Mutations in a minibinder against a DUF945 family protein

The target is a DUF945 family protein from Campylobacter concisus, possibly a single domain of it.

Target sequence: ALNNVLDKLNNLNNEENYNVLAGLNFDEKIDQILEKNPSIKIDTLSFKKGDKTLKLNLDAAVNGFKKGTNQSEIFDKLSLSGKISVDESLANFFDTLVPEVAFVEPTLISAGYFKEEGKKVLSEFKYDPNKKDIIFNEKVGLQNFFMGF

Starting minibinder: GTFELRLRGLQVELKDGIELELKSVTFTVDDEDPPGPLEDVLLPVGASFLMALDDDLTEEEAEAILREAIREAREELEEERRRQ

Computed backbone of the complex, before any changes:
Amino acid sequence: ALNNVLDKLNNLNNEENYNVLAGLNFDEKIDQILEKNPSIKIDTLSFKKGDKTLKLNLDAAVNGFKKGTNQSEIFDKLSLSGKISVDESLANFFDTLVPEVAFVEPTLISAGYFKEEGKKVLSEFKYDPNKKDIIFNEKVGLQNFFMGF
Amino acid sequence: GTFELRLRGLQVELKDGIELELKSVTFTVDDEDPPGPLEDVLLPVGASFLMALDDDLTEEEAEAILREAIREAREELEEERRRQ
């Protein structure tokens, strides 16, 4: 009995046990919310540096989720879309803050994660439930990005 | 009815001369009276979101902003009900 209490106290102080306890409680509450057809909309998050602006818009929702069935059902019920746009180029906005962007941006554009349109560089992305992937500019998936372009 | 939590008009000066402006973020669920589990998720997730946007916010300050937004969402729901 005392050994069980000591083991429990040890487990509570362990970082992994903190994460498990929070995850279990959090997961149960998330399931209750998911059944209520939640949605989130970001109507323009702007980052301004002088006259240069980077903007983000996002729309995401889960519709028709039913607790107690297939846990992967979320991916069948998910809708997600958004847009990132920046004046002129990513390299121009980040400049000396993230100088590496100038080297990466041409590859991101040629791969389709971003595209040049007028005086802007932009990325429109949308979740495709058939592919189970986020598709950028109707061209390339997020999974390909992690596989190294 | 729906529960609609909305954060509007946030402006923050970040490091290196970058200004952050959030016109609005809106979270919606189909529940007229959100249960305690909704607040238990919205507070830590929303606080983490606000703290990621504004480095100078403490967890307590971020939670206070969220509690006020939740209070406003509930008052708007209650007002809708009085009009029906």

All structures and changes in binding described here are computed predictions, and none has been checked by experiment.

1. I18V shortens a side chain in the binder's second strand that rests against target F47, K49 and L97. The variant is predicted to bind worse than the starting design and is set aside. Valine still meets F47 and K49 but no longer reaches L97, which may account for the loss.

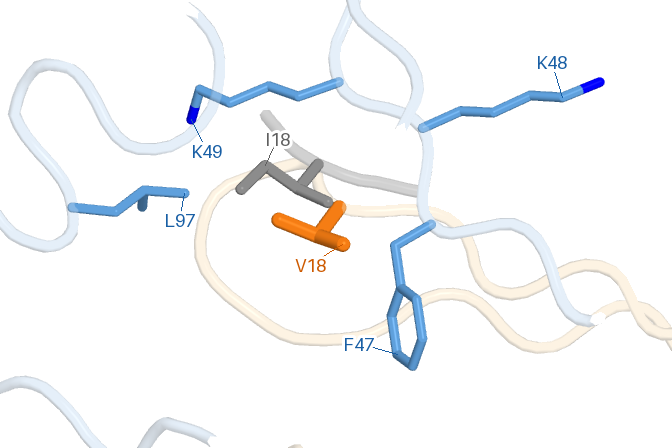
I18V beside target F47, K48, K49 and L97, with the old side chain gray, the new one orange and target residues blue. These views use one predicted model apiece and draw its polar contacts as dashes; only those that persist from model to model count as bonds in the text.

2. P37V replaces a proline in the binder's first helix that touches target K29 and Q32. This variant is expected to be a stronger binder and becomes the current lead. Valine lies against target I33, while binder F49 and L53 gain contact with target L45 and F47, respectively. The helix may settle into a better hydrophobic fit.

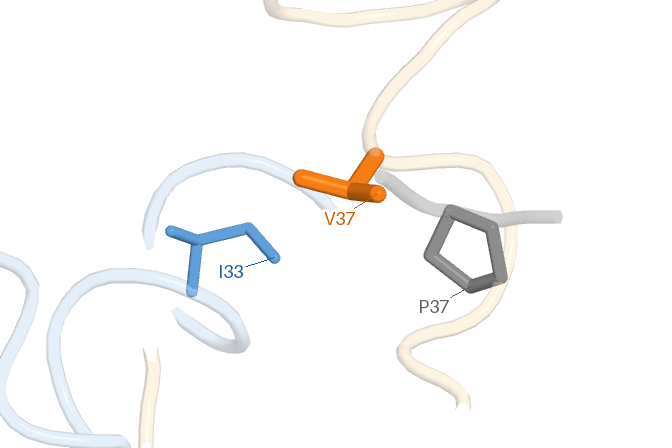
P37V near target I33, with the old binder superimposed on the new pose.

3. D31E lengthens a loop residue touching target K36, and V41D puts a charge where the first helix meets target I33. The result is a far poorer predicted binder, and both are dropped. E31 forms a salt bridge with K36, but D41 contacts target K29 instead of I33, and the binder's V37–I33 contact and D40–K29 salt bridge disappear. Charging a hydrophobic contact is a plausible cause, though neither mutation is isolated.

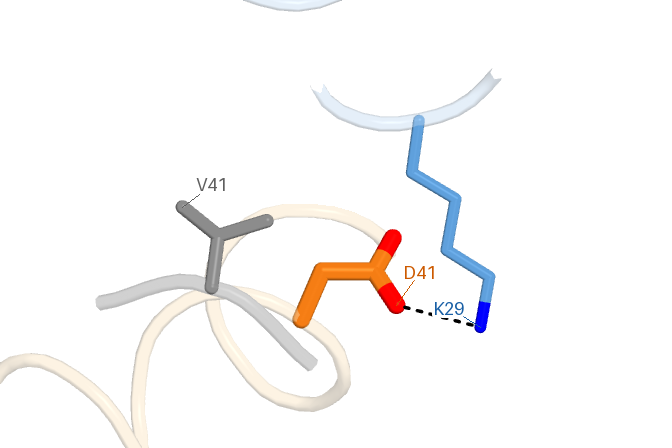
V41D near target K29, with the old binder superimposed on the new pose.

4. K23S, V29I and L57M come together. Binder K23 forms a salt bridge with target D43 and a backbone hydrogen bond with T44, V29 only grazes target I33 and K36–P38, and L57 has no lasting contact. Predicted binding is about the same, so the current lead stays. Serine keeps the T44 bond, and isoleucine packs against I33 and K36. The lost salt bridge is either dispensable or compensated.

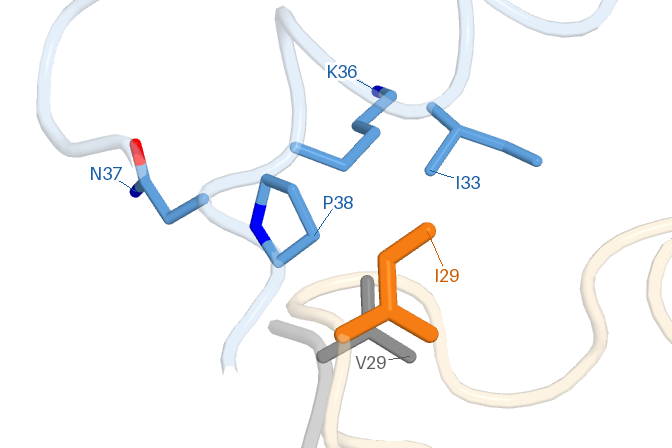
V29I with target I33, K36, N37 and P38.

5. L53Y enlarges a first-helix residue that leans on target F47. The variant is predicted to bind worse and is discarded. Tyrosine keeps F47 and also reaches target L12, so added contact brings no benefit here. Its bulk or hydroxyl may suit this hydrophobic patch less well than leucine does.

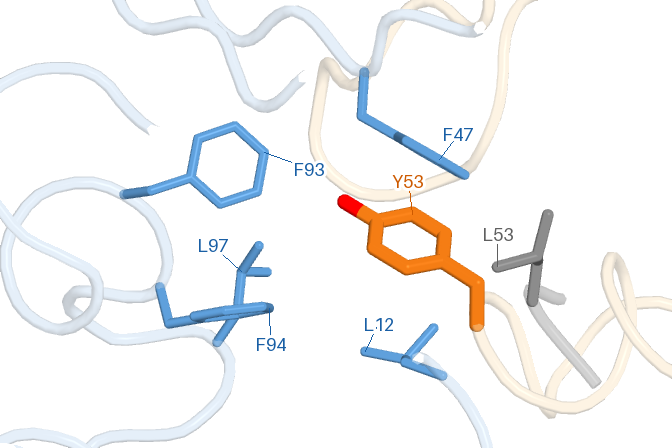
L53Y among target L12, F47, F93, F94 and L97.

6. P34T changes a loop residue and L50F one in the first helix, neither in steady contact with the target. A weaker binder is expected, and neither is kept. The new side chains also lack steady contacts, so the interface offers no clear explanation.

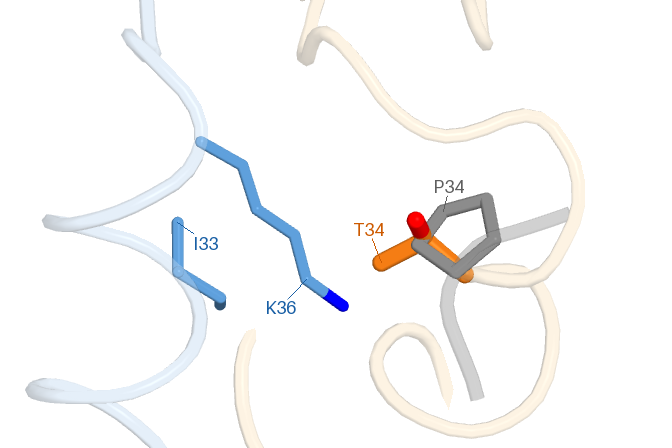
P34T near target I33 and K36.

7. I18V returns, at the site facing target F47, K49 and L97, along with E19K, whose backbone bonds to target K48. The variant is predicted to bind about as well as the current lead, which stands. The backbone bond survives and valine again misses L97. Either E19K offsets that loss or it matters less in this background.

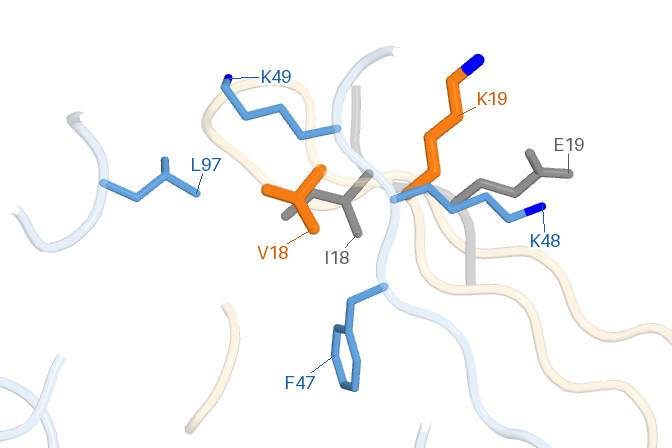
I18V and E19K with target F47, K48, K49 and L97.

8. F49H alters the first-helix ring that lies on target L45. It is expected to be a much weaker binder and is rejected. Histidine leaves L45 for target E15 and E16, suggesting that the more polar ring cannot replace phenylalanine's hydrophobic packing.

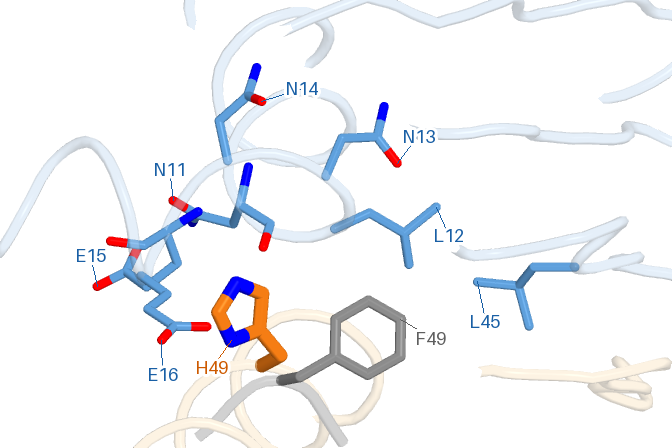
F49H with target N11 through E16 and L45.

9. V25N, D31E and V45I are combined. Binder V25, in the third strand, packs against target I40 and I42, D31 touches target K36, and V45 has no persistent contact. Predicted binding is far worse, and all are dropped. The complex cannot be modelled reliably, so the new contacts are unknown. A polar amide against the isoleucines could be responsible, but the other mutations cannot be cleared.

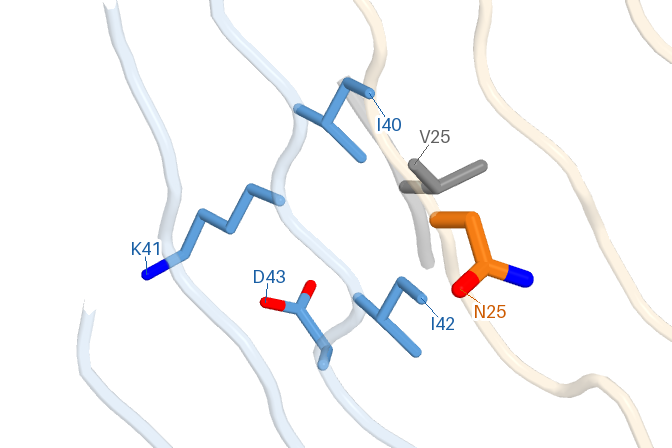
V25N with target I40, K41, I42 and D43.

10. L20M changes a second-strand residue on target L45 and F47, S24A one whose backbone bonds to target D43, and L66M a second-helix residue with no steady contact. This is a better predicted binder and becomes the current lead. Methionine keeps both partners, alanine adds packing on D43, and binder D16 gains a backbone hydrogen bond involving target K49. The binder's E21–K48 and K23–D43 salt bridges are lost. Closer fit may outweigh charge pairing, although no single mutation can be credited.

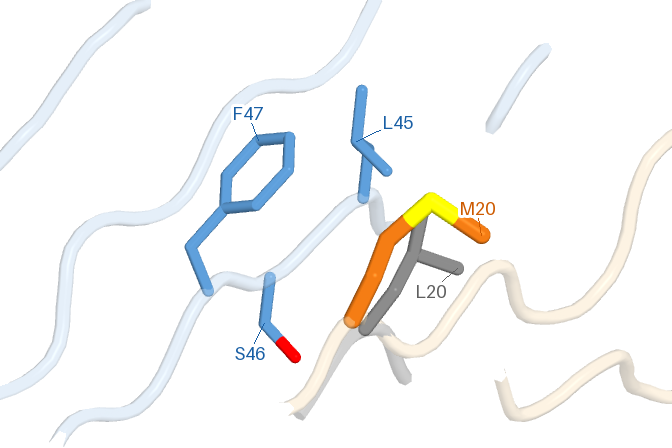
L20M with target L45, S46 and F47.

11. E19K and K23L alter residues whose backbones bond to target K48 and T44, respectively, while L53Y changes the leucine on target F47. The variant is predicted to bind much worse and is not retained. The backbone bonds at 19 and 23 persist, but tyrosine has no steady contact and the binder's D16–K49 bond is lost. L53Y, unfavorable alone in variant 5, probably contributes.

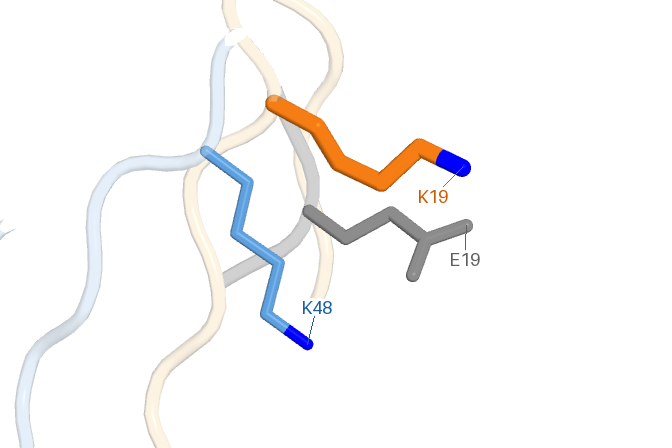
E19K beside target K48.

12. I18M offers a longer, more flexible side chain where isoleucine meets target F47, K49 and L97. An equally strong binder, or nearly so, is expected, and the current lead remains. Methionine gives up L97 but adds target K48 and F93, apparently an even trade.

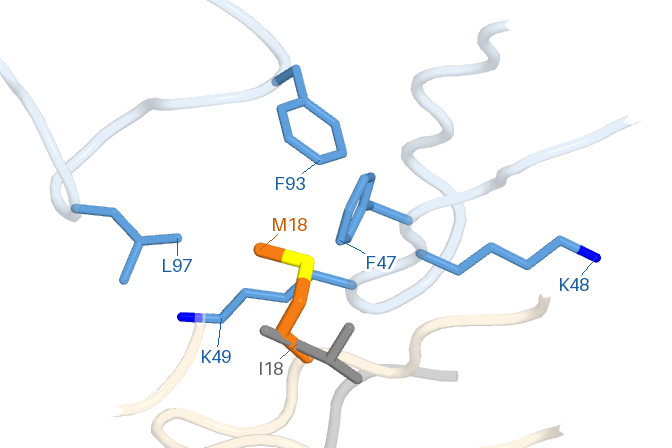
I18M with target F47, K48, K49, F93 and L97.

13. A24I enlarges the residue that packs against target D43 and bonds to its backbone. Predicted binding barely changes, and alanine stays. Isoleucine makes the same contacts, suggesting that extra bulk is accommodated without being useful.

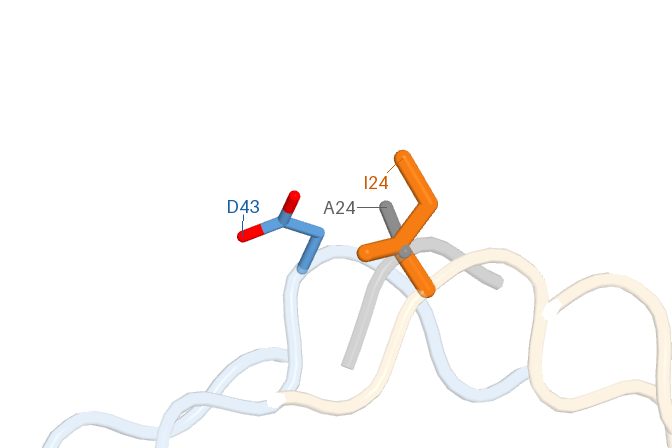
A24I beside target D43.

14. P34Q replaces the loop proline, which now just brushes target I33. The variant is a poorer predicted binder and is left behind. Glutamine only skims target Q32 and K36, which explains little. Since variant 6 also removes this proline, its rigidity may help shape the loop.

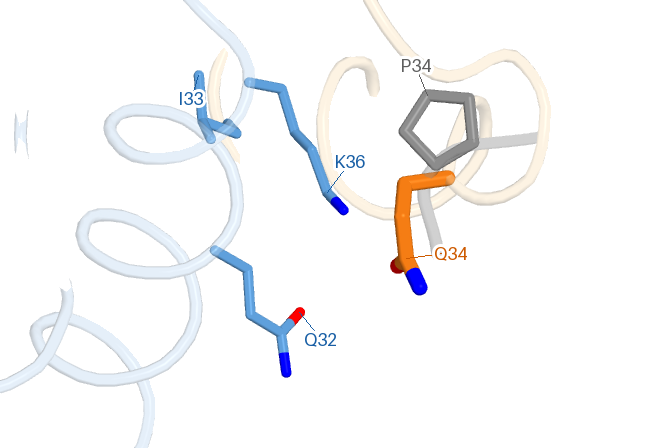
P34Q near target Q32, I33 and K36.

15. V25A trims the side chain on target I40 and I42, and V45G trims a first-helix residue without steady contact. The variant is predicted to bind better and becomes the current lead. Alanine only grazes target K41 and I42, glycine comes just within reach of target G23, and binder T28 gains a hydrogen bond to target S39. Smaller residues may let the proteins sit closer, but their separate effects are unknown.

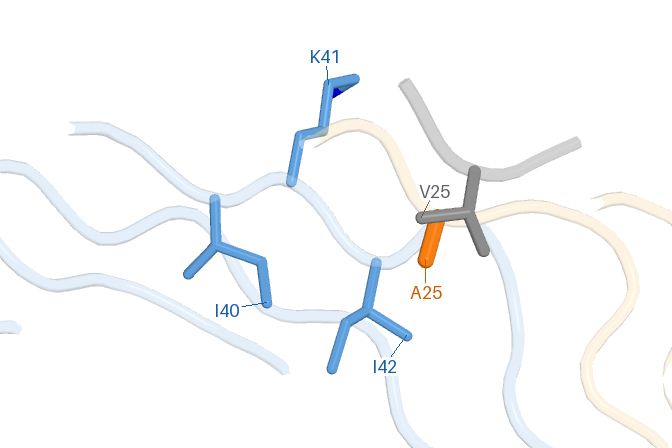
V25A with target I40, K41 and I42.

16. F27I and V29M change third-strand residues that both rest on target P38. Predicted binding is comparable, and neither is adopted. Isoleucine shifts to target I40, while methionine keeps P38 and adds I33 and K36. Binder D31 gains a salt bridge with K36 and T28 loses its new bond to S39, so gains and losses may cancel.

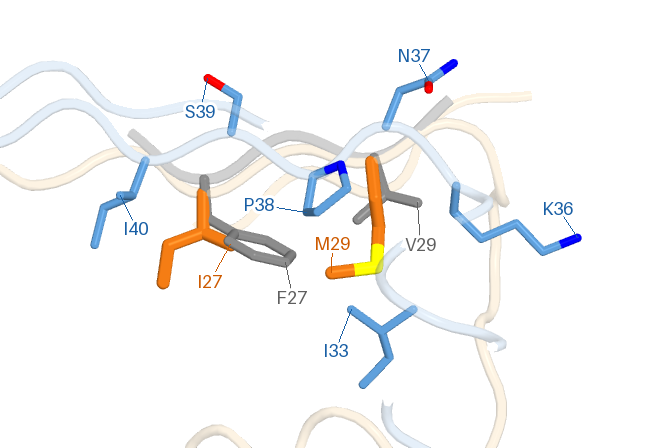
V29M and F27I with target I33, K36, N37, P38, S39 and I40.

17. V29I alone enlarges the valine on target P38. It is expected to be neither a stronger nor a weaker binder, and valine stays. Isoleucine contacts target I33 and K36 instead, suggesting that several hydrophobic arrangements serve equally well.

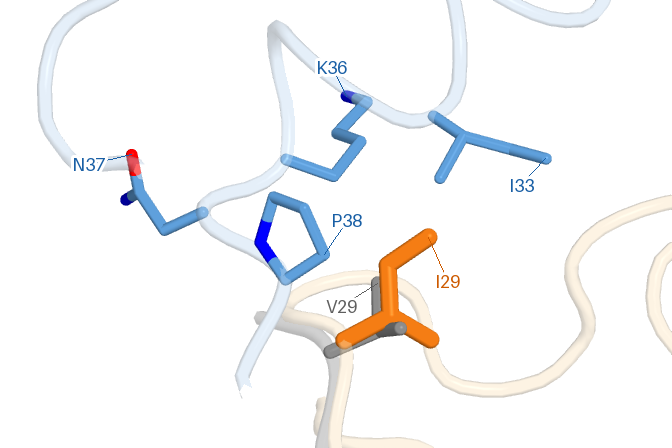
V29I with target I33, K36, N37 and P38.

The best design is variant 15, which carries L20M, S24A, V25A, P37V, V45G and L66M and is predicted to bind far better than the starting design.

Final sequence: GTFELRLRGLQVELKDGIEMELKAATFTVDDEDPPGVLEDVLLPGGASFLMALDDDLTEEEAEAIMREAIREAREELEEERRRQ

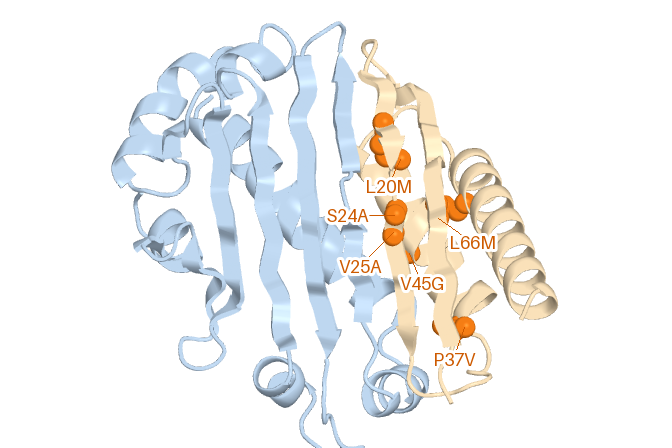
The final complex, with the target pale blue, the binder pale orange and side chains that differ from the start as orange spheres.

The predictions favor a binder that runs its backbone along the target's S39–K48 strand, hydrogen bonding through binder positions 19, 21, 23, 24, 26 and 28, with D30 continuing to target K36. Hydrophobic side chains at binder positions 14, 18, 20, 22, 49 and 53 cover target L45 and F47. Phenylalanine is preferred at 49, leucine at 53, and isoleucine or methionine at 18. Binder F27 and V29 cover target P38 and tolerate the hydrophobic alternatives tried.

The predictions also favor proline at binder position 34, valine at 37 and, as a pair, small residues at 25 and 45. Binder D40 pairs with target K29, but other salt bridges appear expendable. The changes to avoid are histidine at 49, tyrosine at 53 and, on evidence from combined mutations only, aspartate at 41 and asparagine at 25.